# Antibody mutations against a Natrialbaceae metal-binding protein

The site on this Natrialbaceae metal-binding protein posed a problem of charge. Glutamates and aspartates crowded its helix, strands and loops, with a few hydrophobic side chains among them, and a binder covering such a surface must make up for the water it strips from the carboxylates. All structures and effects on binding described here were computed, and none was tested by experiment.

Target sequence: MGLALAGCLGDNTDEWATDETLAVASATQYQGPNCDCCDVYADYLADHLEGDLETVTTDDLAAVKAEYGIAEPLQSCHTIDLNGTIVEGHMPVAVVASALEDEVTGVALPGMPAGSPGMGGEKDGEWTVYEFGDGGEPAVYAEI

Starting antibody Fv: VH: EVQLQESGPSLVKPSQTLSLTCSVTGDSNSIRPWSWIRKFPGNKLEYMGYISSIGTTYYHPSLKSRISITRDTSKNQYYLQLNSVTTEDTATYYCARYPLRYWGQGTSVTVSS VL: DIVLTQSPATLSVTPGDSVSLSCRASQSVSSYIHWYQQKSHESPRLLIKYASKLASGIPSRFSGSGSGTDFTLSINSVETEDFGMYFCQQRRGDTVTFGGGTKLEIK

Here is the predicted structure of the unmutated complex.
């Protein structure tokens, strides 16, 4: 019971970890100041990259999201640029790997769902991952 | 590398149930839907349906009353069941992964007396 | 249901010709159109994704264009290995549908 409670109170990064690492030429996470869950997600993602993850703190994260064309309903607390593939939110790395293989422009997991990597709590129900970019409206990419 | 292989009977009698298996290797971390597609004589493709990584299914409306797609994640296998087949179900059946880049070899099924 | 209408049904050409194949959607699919090639006794092969992005390993003589409802696959200087069936496929929303196909054959 103590270990299960510690896991539920933790950040869920172990639950979403994989054995594989991602090879990308560059990786940058944009976040606002004083975002603890963003820092935890950055560590989780960095553990699954062959290279380094750059973290950029900005007072104007909304401008970054606008520049990447991320519609408000899709938005989360951080935005990641993986050499041109954009990842919005607390995305499990298995989904990131899939998006990179498919060469999508962007994928989003809106908000900060409980149980997602970098967030506490337990997953309650399914999550919808959206793809976006290339001038089209967002579409469902995956349900997890 | 992802590899998909369909298996099952090549001949099924009318009114019986067609059962096919898709065995997947080289991709244990996919979170995308797994699909069944068929190609009729005359080169027409029909998307039959999918099963998502969490077990949610979608079926083509014309097949909804007689199709079932299921999975066994411990074996990394996906199954198609099509009930009450007729000669119009004669086709080559494929399994595939989104964005339908990875397809199996296809398995030819003839429905005949 | 989103219906994809491909034209022409058959296109007879000589190697070296440049061709365009049409796919028209019954309602907007934005840019969620993929193009596949299928040769006899082979599985479909992804050529173009998201209307205009060339899939990995596909020769640059293939290109795609369009958005909304009208889409085109172009082959610049057809080669003998290009003959076969070509299908468009859409994935807007919950449904996936294929066009009826265009057969590219030698004249």
């Amino acid at each position: 019971m103590g270990l299960a409670l510690a896991g539920c109170l933790g950040d869920n990064t172990d639950e979403w970890a994989t054995d594989e690492t991602l090879a990308v030429a560059s990786a940058t996470q944009y976040q606002g100041p004083n975002c603890d869950c963003c820092d935890v997600y950055a560590d989780y993602l960095a553990d699954h990259l062959e290279g380094d993850l750059e973290t950029v703190t900005t007072d104007d994260l909304a401008a970054v999201k606008a520049e990447y064309g991320i519609a408000e309903p899709l938005q989360s607390c951080h935005t990641i640029d993986l050499n041109g593939t954009i990842v919005e939110g607390h995305m499990p790395v298995a989904v990131v790997a899939s998006a990179l293989e498919d060469e999508v422009t962007g994928v989003a997991l809106p908000g900060m769902p409980a149980g997602s990597p970098g967030m506490g709590g337990e997953k309650d129900g399914e999550w919808t991952v959206y793809e976006f970019g290339d001038g089209g409206e967002p579409a469902v990419y995956a349900e997890i | 590398e992802v590899q998909l292989q369909e298996s099952g009977p090549s001949l099924v009698k009318p009114s019986q149930t067609l059962s096919l298996t898709c065995s997947v290797t080289g991709d244990s971390n996919s979170i995308r839907p797994w699909s069944w597609i068929r190609k009729f004589p005359g080169n027409k493709l029909e998307y039959m349906g999918y099963i998502s990584s969490i077990g949610t299914t979608y079926y083509h409306p014309s097949l909804k009353s007689r199709i079932s797609i299921t999975r066994d994640t411990s074996k990394n296998q996906y199954y198609l069941q099509l009930n009450s087949v007729t000669t119009e179900d004669t086709a080559t059946y494929y399994c595939a992964r989104y964005p339908l880049r990875y397809w199996g070899q296809g398995t030819s099924v003839t429905v005949s007396s | 249901d989103i219906v994809l209408t491909q034209s022409p049904a058959t296109l007879s050409v000589t190697p070296g010709d440049s061709v365009s194949l049409s796919c028209r959607a019954s309602q907007s699919v934005s840019s969620y159109i993929h193009w596949y090639q299928q040769k006899s006794h082979e599985s479909p092969r992804l050529l173009i994704k998201y209307a205009s992005k060339l899939a990995s390993g596909i020769p640059s003589r293939f290109s795609g264009s369009g958005s909304g409802t009208d889409f085109t696959l172009s082959i610049n200087s057809v080669e003998t290995e290009d003959f076969g069936m070509y299908f468009c496929q859409q994935r807007r929303g919950d449904t996936v549908t294929f066009g009826g196909g265009t057969k590219l054959e030698i004249k």

Numbering is sequential along each chain. Antibody residues are labeled heavy or light, and all others belong to the target. Each trial was built on, and compared with, the best design so far, called the incumbent.

1. Heavy Ile31→Glu + light Lys53→Arg came out far behind in the prediction. Heavy Ile31 had rested against Val95, while light Lys53 had hydrogen-bonded to Thr105 and the Glu103 backbone and formed a salt bridge with Asp134. The variant could not be placed reliably. A carboxylate beside nonpolar Val95 was a plausible cause, although the bulkier arginine may also have mattered.

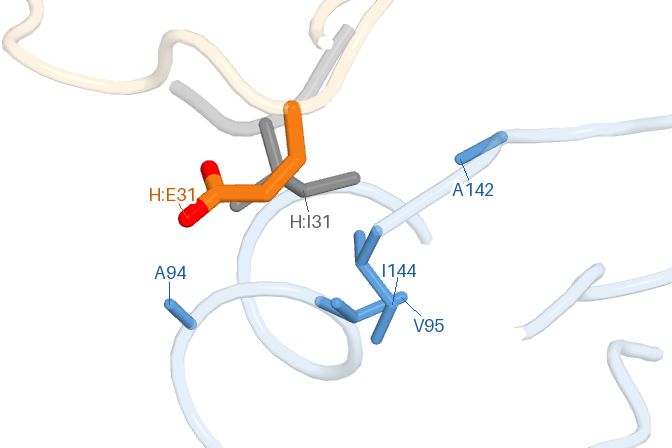
Heavy Ile31→Glu, with the old side chain in gray, the new one in orange, and target Ala94, Val95, Ala142 and Ile144 in blue. In every panel, a dashed line is a polar contact in that particular model; a bond that most other predictions lack is treated as absent in the text.

2. Heavy Tyr98→Ile was predicted to weaken binding. This CDR-H3 tyrosine had packed against Tyr141, and no dependable binding geometry emerged without it. A short, branched side chain probably could not reproduce the contact between the rings.

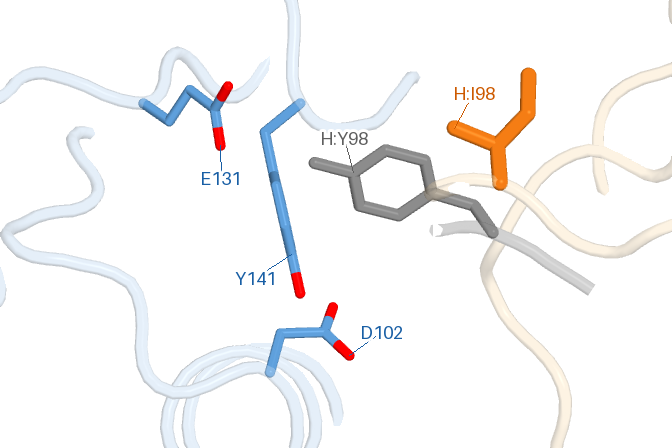
Heavy Tyr98→Ile with target Asp102, Glu131 and Tyr141.

3. Heavy Tyr98→His + light Ser30→Gly ranked worse. The original residues had touched Tyr141 and Gly136, respectively, and the new contacts were uncertain. Histidine's smaller, more polar ring may have been another poor substitute for tyrosine, but its effect was not isolated.

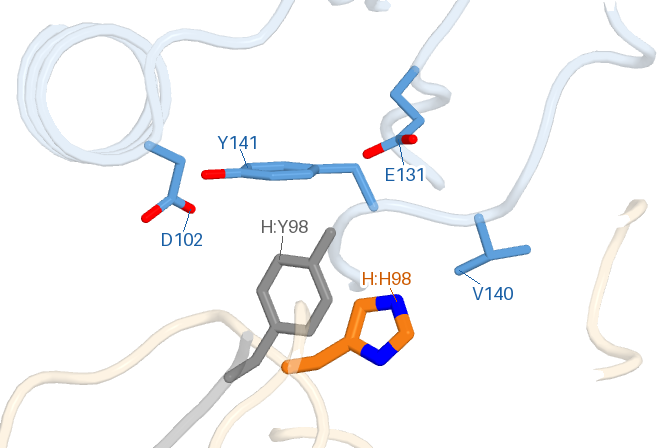
Heavy Tyr98→His with target Asp102, Glu131, Val140 and Tyr141.

4. Heavy Asn29→Asp + light Tyr50→Arg was computed to be strongly unfavorable, leaving no trustworthy model of the complex. Heavy Asn29 had only grazed Ala94, whereas light Tyr50 had lain against Val104 and Glu131 and hydrogen-bonded to the latter. Losing the tyrosine seemed the likelier cost, even with a positive charge offered in its place.

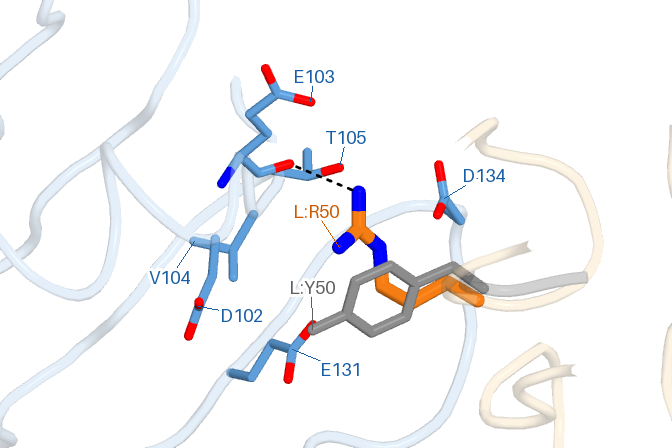
Light Tyr50→Arg with target Val104, Glu131, Asp134 and their neighbors.

5. Light Arg91→Phe came out ahead in the prediction and became the incumbent. The CDR-L3 arginine had formed a salt bridge with Glu131 and a hydrogen bond to the Val140 backbone. Phenylalanine made no lasting target contact, though light Tyr50 gained packing against Asp134. The contacts did not readily explain the gain; perhaps burying the arginine had cost more than its bonds repaid.

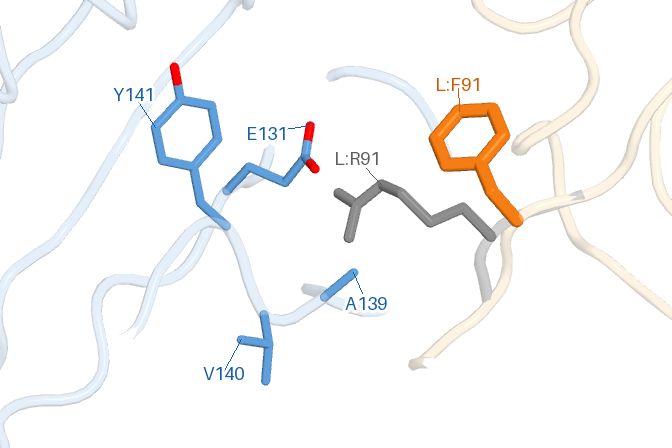
Light Arg91→Phe with target Glu131, Ala139, Val140 and Tyr141.

6. Heavy Arg32→Phe + light Lys53→Tyr was predicted to weaken binding greatly. Heavy Arg32 had paired with Asp102, packed against Tyr141 and hydrogen-bonded to that tyrosine's side chain and backbone. Light Lys53 had engaged Thr105 and Asp134. The variant's placement was unresolved, but neutral rings cannot form salt bridges, which probably contributed.

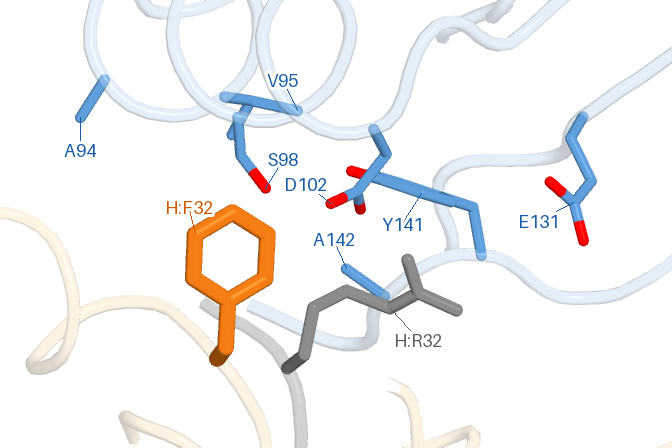
Heavy Arg32→Phe with target Ser98, Asp102, Glu131, Tyr141 and their neighbors.

7. Heavy Arg32→His + heavy Ile54→Thr ranked worse than the incumbent. Histidine stayed against Tyr141 and hydrogen-bonded to Ser98, but gave up the Asp102 salt bridge and the hydrogen bonds to Tyr141. Threonine kept the Ile144 contact and exchanged packing against Glu126 and Glu143 for a hydrogen bond to Glu126. CDR-H3 also lost contacts with Glu101, suggesting a disturbance beyond the mutated sites.

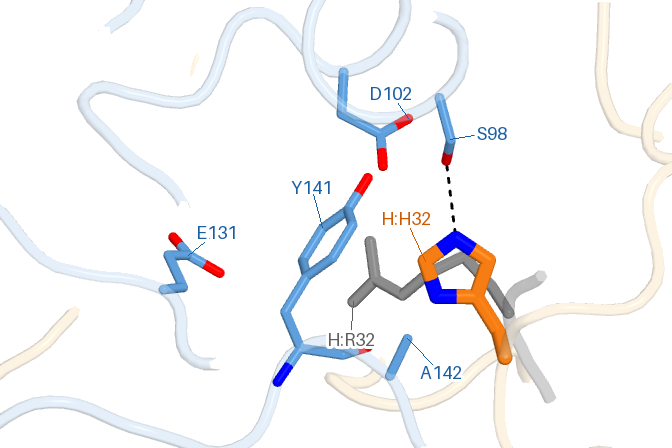
Heavy Arg32→His with target Ser98, Asp102, Glu131, Tyr141 and Ala142.

8. Heavy Ile31→Arg + light Tyr50→Gln was predicted to be very harmful. Heavy Ile31 had nestled among Val95, Ser98 and Ile144, and light Tyr50 had packed against Glu131 and Asp134 while hydrogen-bonding to Glu131. No reliable arrangement was found. Either a charge in a largely nonpolar patch or the loss of the ring could have been responsible.

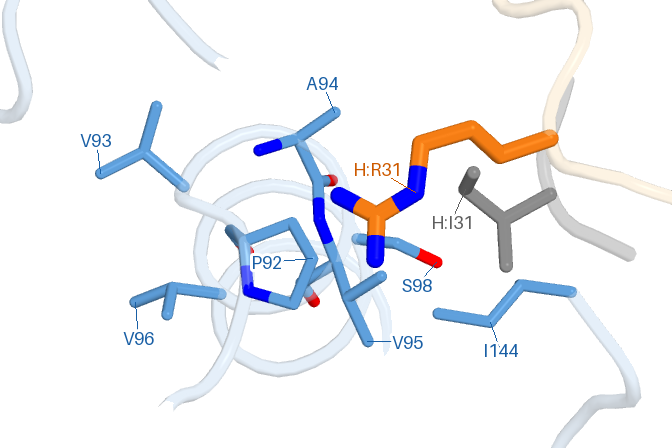
Heavy Ile31→Arg, laid onto the earlier design's pose, with target Ala94, Val95, Ser98, Ile144 and their neighbors.

9. Heavy Arg32→His + light Ser31→Asn came out behind in the prediction. Histidine again settled against Ser98 and Tyr141 without a salt bridge to Asp102. Asparagine, like the serine before it, only brushed the loop around Asp134, and light Tyr50 and light Lys53 lost their contacts with that aspartate. The mutation shared with trial 7 was the more likely cause.

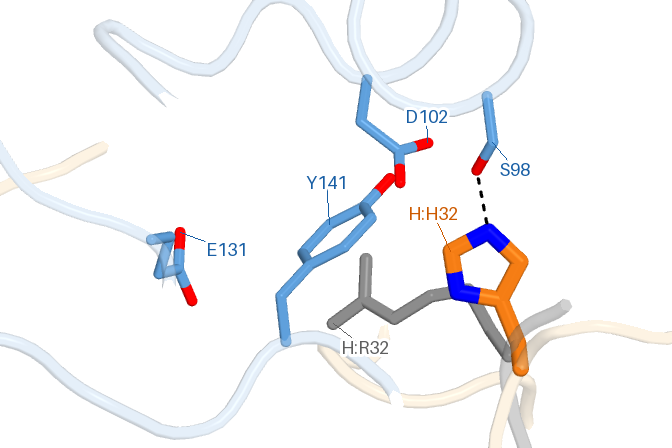
Heavy Arg32→His with target Ser98, Asp102, Glu131 and Tyr141.

10. Light Lys49→Arg + light Tyr50→Pro ranked far worse, and its contacts could not be assigned with confidence. Light Lys49, a framework residue, had formed a salt bridge with Glu103. Arginine preserved the charge, whereas proline removed the ring and hydroxyl that had met Glu131 and may have distorted CDR-L2. Neither mutation was tried alone.

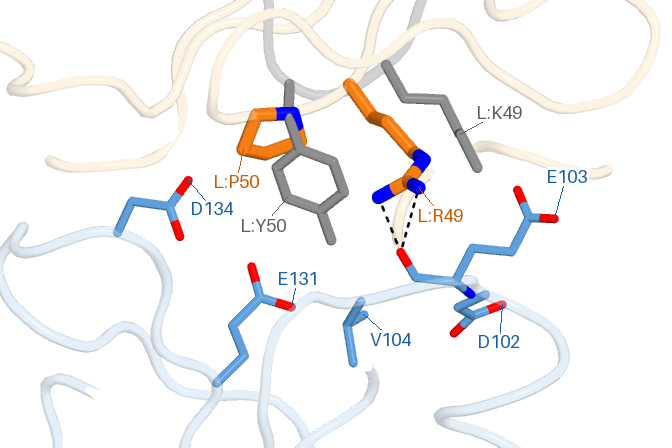
Light Lys49→Arg + light Tyr50→Pro with target Asp102, Glu103, Val104, Glu131 and Asp134.

11. Light Ser30→Gly + light Tyr32→Phe was predicted to strengthen binding, and both mutations were kept. Light position 30 remained at the fringe. Without its hydroxyl, the ring at light position 32 lost a hydrogen bond to the Glu137 backbone but extended its packing from Ala139 to Glu131, Phe132 and Pro138. Heavy Arg32 gained a salt bridge with Glu131, and heavy Tyr50 and heavy Thr56 gained hydrogen bonds to Glu143 and Glu126, respectively, while some packing elsewhere disappeared. A better-seated ring may have shifted the interface, though the glycine could have shared the credit.

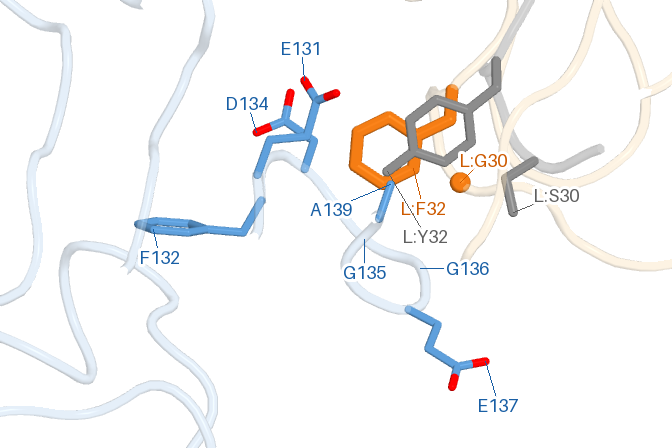
Light Ser30→Gly + light Tyr32→Phe with target Glu131, Phe132, Gly136, Glu137, Ala139 and their neighbors.

12. Heavy Ile31→Val + light Arg92→Ser was computed to be favorable and gave the new incumbent. Valine sat against Ala94 and Val95, where isoleucine had met Val95, Ser98 and Tyr141. Serine replaced packing and a salt bridge at Glu137 with a hydrogen bond to its backbone. Heavy Pro99 gained contact with Asp102, and light Lys53 lost its bond to Thr105. The Glu137 salt bridge appeared dispensable, as ion pairs exposed to water often are, but either mutation could have driven the gain.

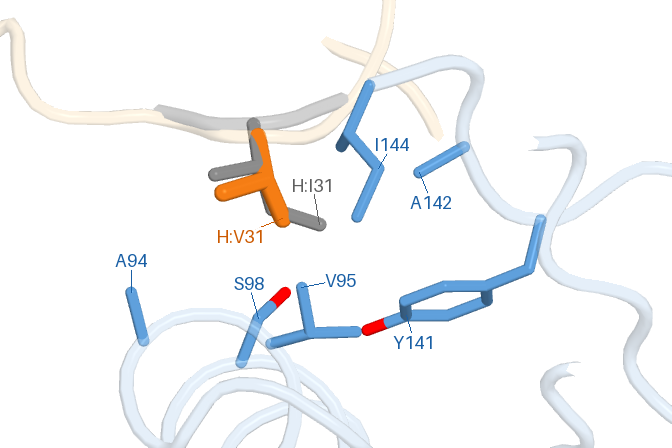
Heavy Ile31→Val with target Ala94, Val95, Ser98, Tyr141 and their neighbors.

13. Heavy Tyr50→Trp + light Phe32→Asp fell far behind in the prediction. Tryptophan packed against Val140, which tyrosine had only skimmed. Aspartate gave up the ring's contacts with Glu131, Phe132 and Ala139 and scarcely reached the target. Heavy Thr56 gained a bond to Glu143, but heavy-chain contacts with Ala94, Glu101 and Asp102 were lost. Trading a packed ring for a carboxylate among acids was the likelier problem.

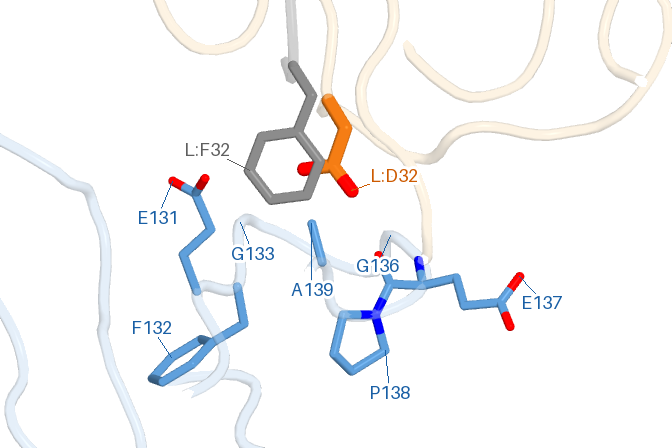
Light Phe32→Asp with target Glu131, Phe132, Glu137, Ala139 and their neighbors.

14. Light Ser31→Asp was predicted to be helpful and was carried forward. Serine had packed against Asp134 and hydrogen-bonded to it, and aspartate retained only the packing. The contacts did not explain this result, since neighboring carboxylates would ordinarily repel.

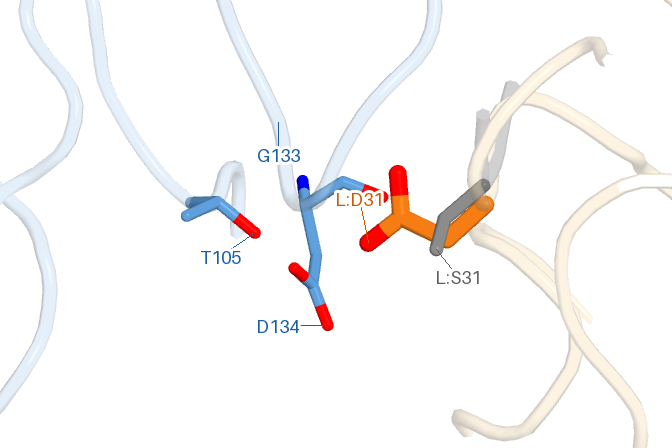
Light Ser31→Asp with target Thr105, Gly133 and Asp134.

15. Heavy Thr56→Asn + light Asp31→Arg ranked worse. Asparagine preserved threonine's contacts with Glu126 and Glu143. Arginine stayed against Asp134 and added a hydrogen bond between their backbones, but formed no salt bridge. Heavy Ser52 gained a bond to Glu143, while light Phe32 left Phe132 for Asp134 and Gly136. That shift of the ring may have been costly, though the contacts gave no clear cause.

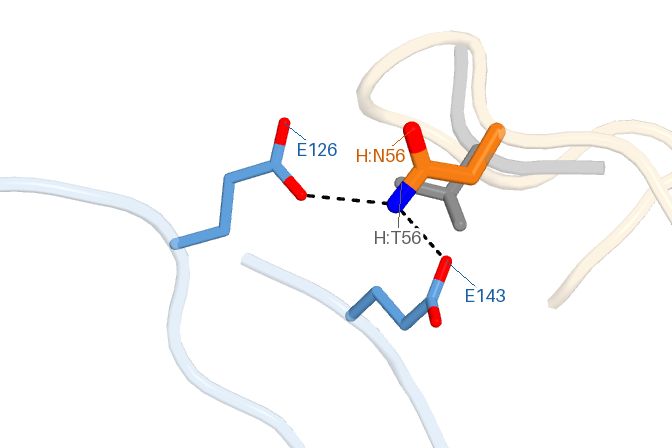
Heavy Thr56→Asn with target Glu126 and Glu143.

16. Heavy Arg32→His was computed to be strongly unfavorable. Histidine contacted Ser98 and Tyr141 but lost the salt bridges with Asp102 and Glu131 and the hydrogen bonds to Tyr141. Heavy Arg97 and heavy Arg101 paired with Asp102 instead, the latter leaving Glu101, and heavy Pro99 lost its contact. This trial isolated the mutation, suggesting that a shorter, mostly neutral side chain lacked the reach and charge needed here.

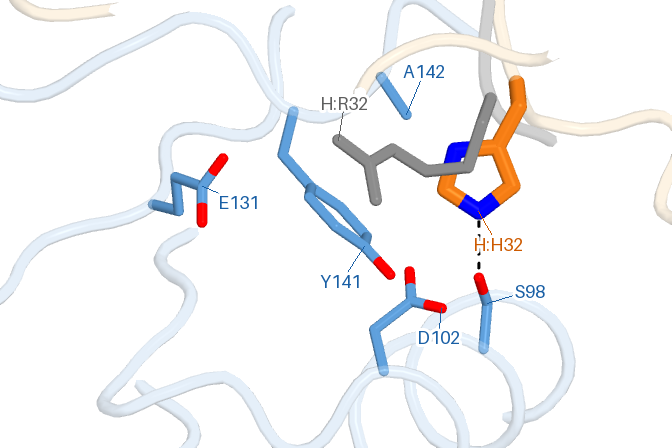
Heavy Arg32→His with target Ser98, Asp102, Glu131, Tyr141 and Ala142.

The best design was the incumbent from trial 14, carrying heavy Ile31→Val + light Ser30→Gly + light Ser31→Asp + light Tyr32→Phe + light Arg91→Phe + light Arg92→Ser. It ranked far better than the start, and its interface was modeled with confidence.

Final sequence: VH: EVQLQESGPSLVKPSQTLSLTCSVTGDSNSVRPWSWIRKFPGNKLEYMGYISSIGTTYYHPSLKSRISITRDTSKNQYYLQLNSVTTEDTATYYCARYPLRYWGQGTSVTVSS VL: DIVLTQSPATLSVTPGDSVSLSCRASQSVGDFIHWYQQKSHESPRLLIKYASKLASGIPSRFSGSGSGTDFTLSINSVETEDFGMYFCQQFSGDTVTFGGGTKLEIK

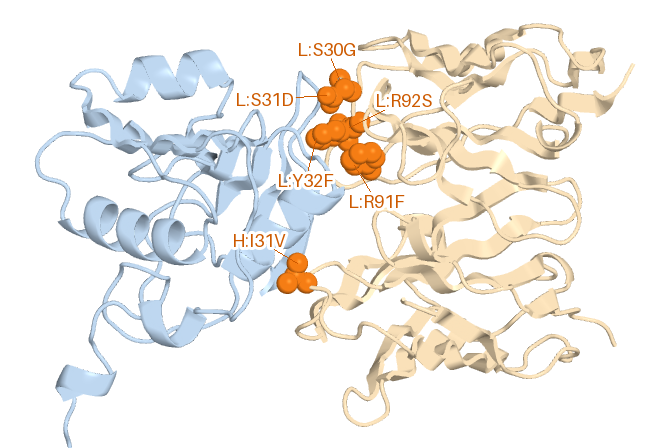
The whole final complex, with the target in pale blue, the antibody in pale orange and the side chains that differ from the start as orange spheres.

The predictions favored positive charge at particular positions on this acidic site. The clearest was heavy Arg32, which linked Asp102, Glu131 and Tyr141. Heavy Arg101 and light Lys49 also formed salt bridges in the final model, with Glu101 and Glu103, while heavy Ser53, heavy Ile54 and heavy Thr56 supplied hydrogen bonds and packing around Glu126, Glu143 and Ile144. Yet the design advanced while shedding arginines at light positions 91 and 92 and acquiring aspartate at light position 31, so net charge was a poor guide.

Elsewhere, the predictions favored a compact hydrophobic residue at heavy position 31 against Val95, phenylalanine at light position 32 against Phe132 and Ala139, and tyrosine at light position 50 against Val104 and Glu131, although these preferences rested on paired mutations. Tyrosine was also preferred at heavy position 98 in the starting design, even though it was not among the final contacts. The changes to avoid, as far as the predictions went, were replacing heavy Arg32, putting either charge at heavy position 31, and removing the aromatic rings at light positions 32 and 50.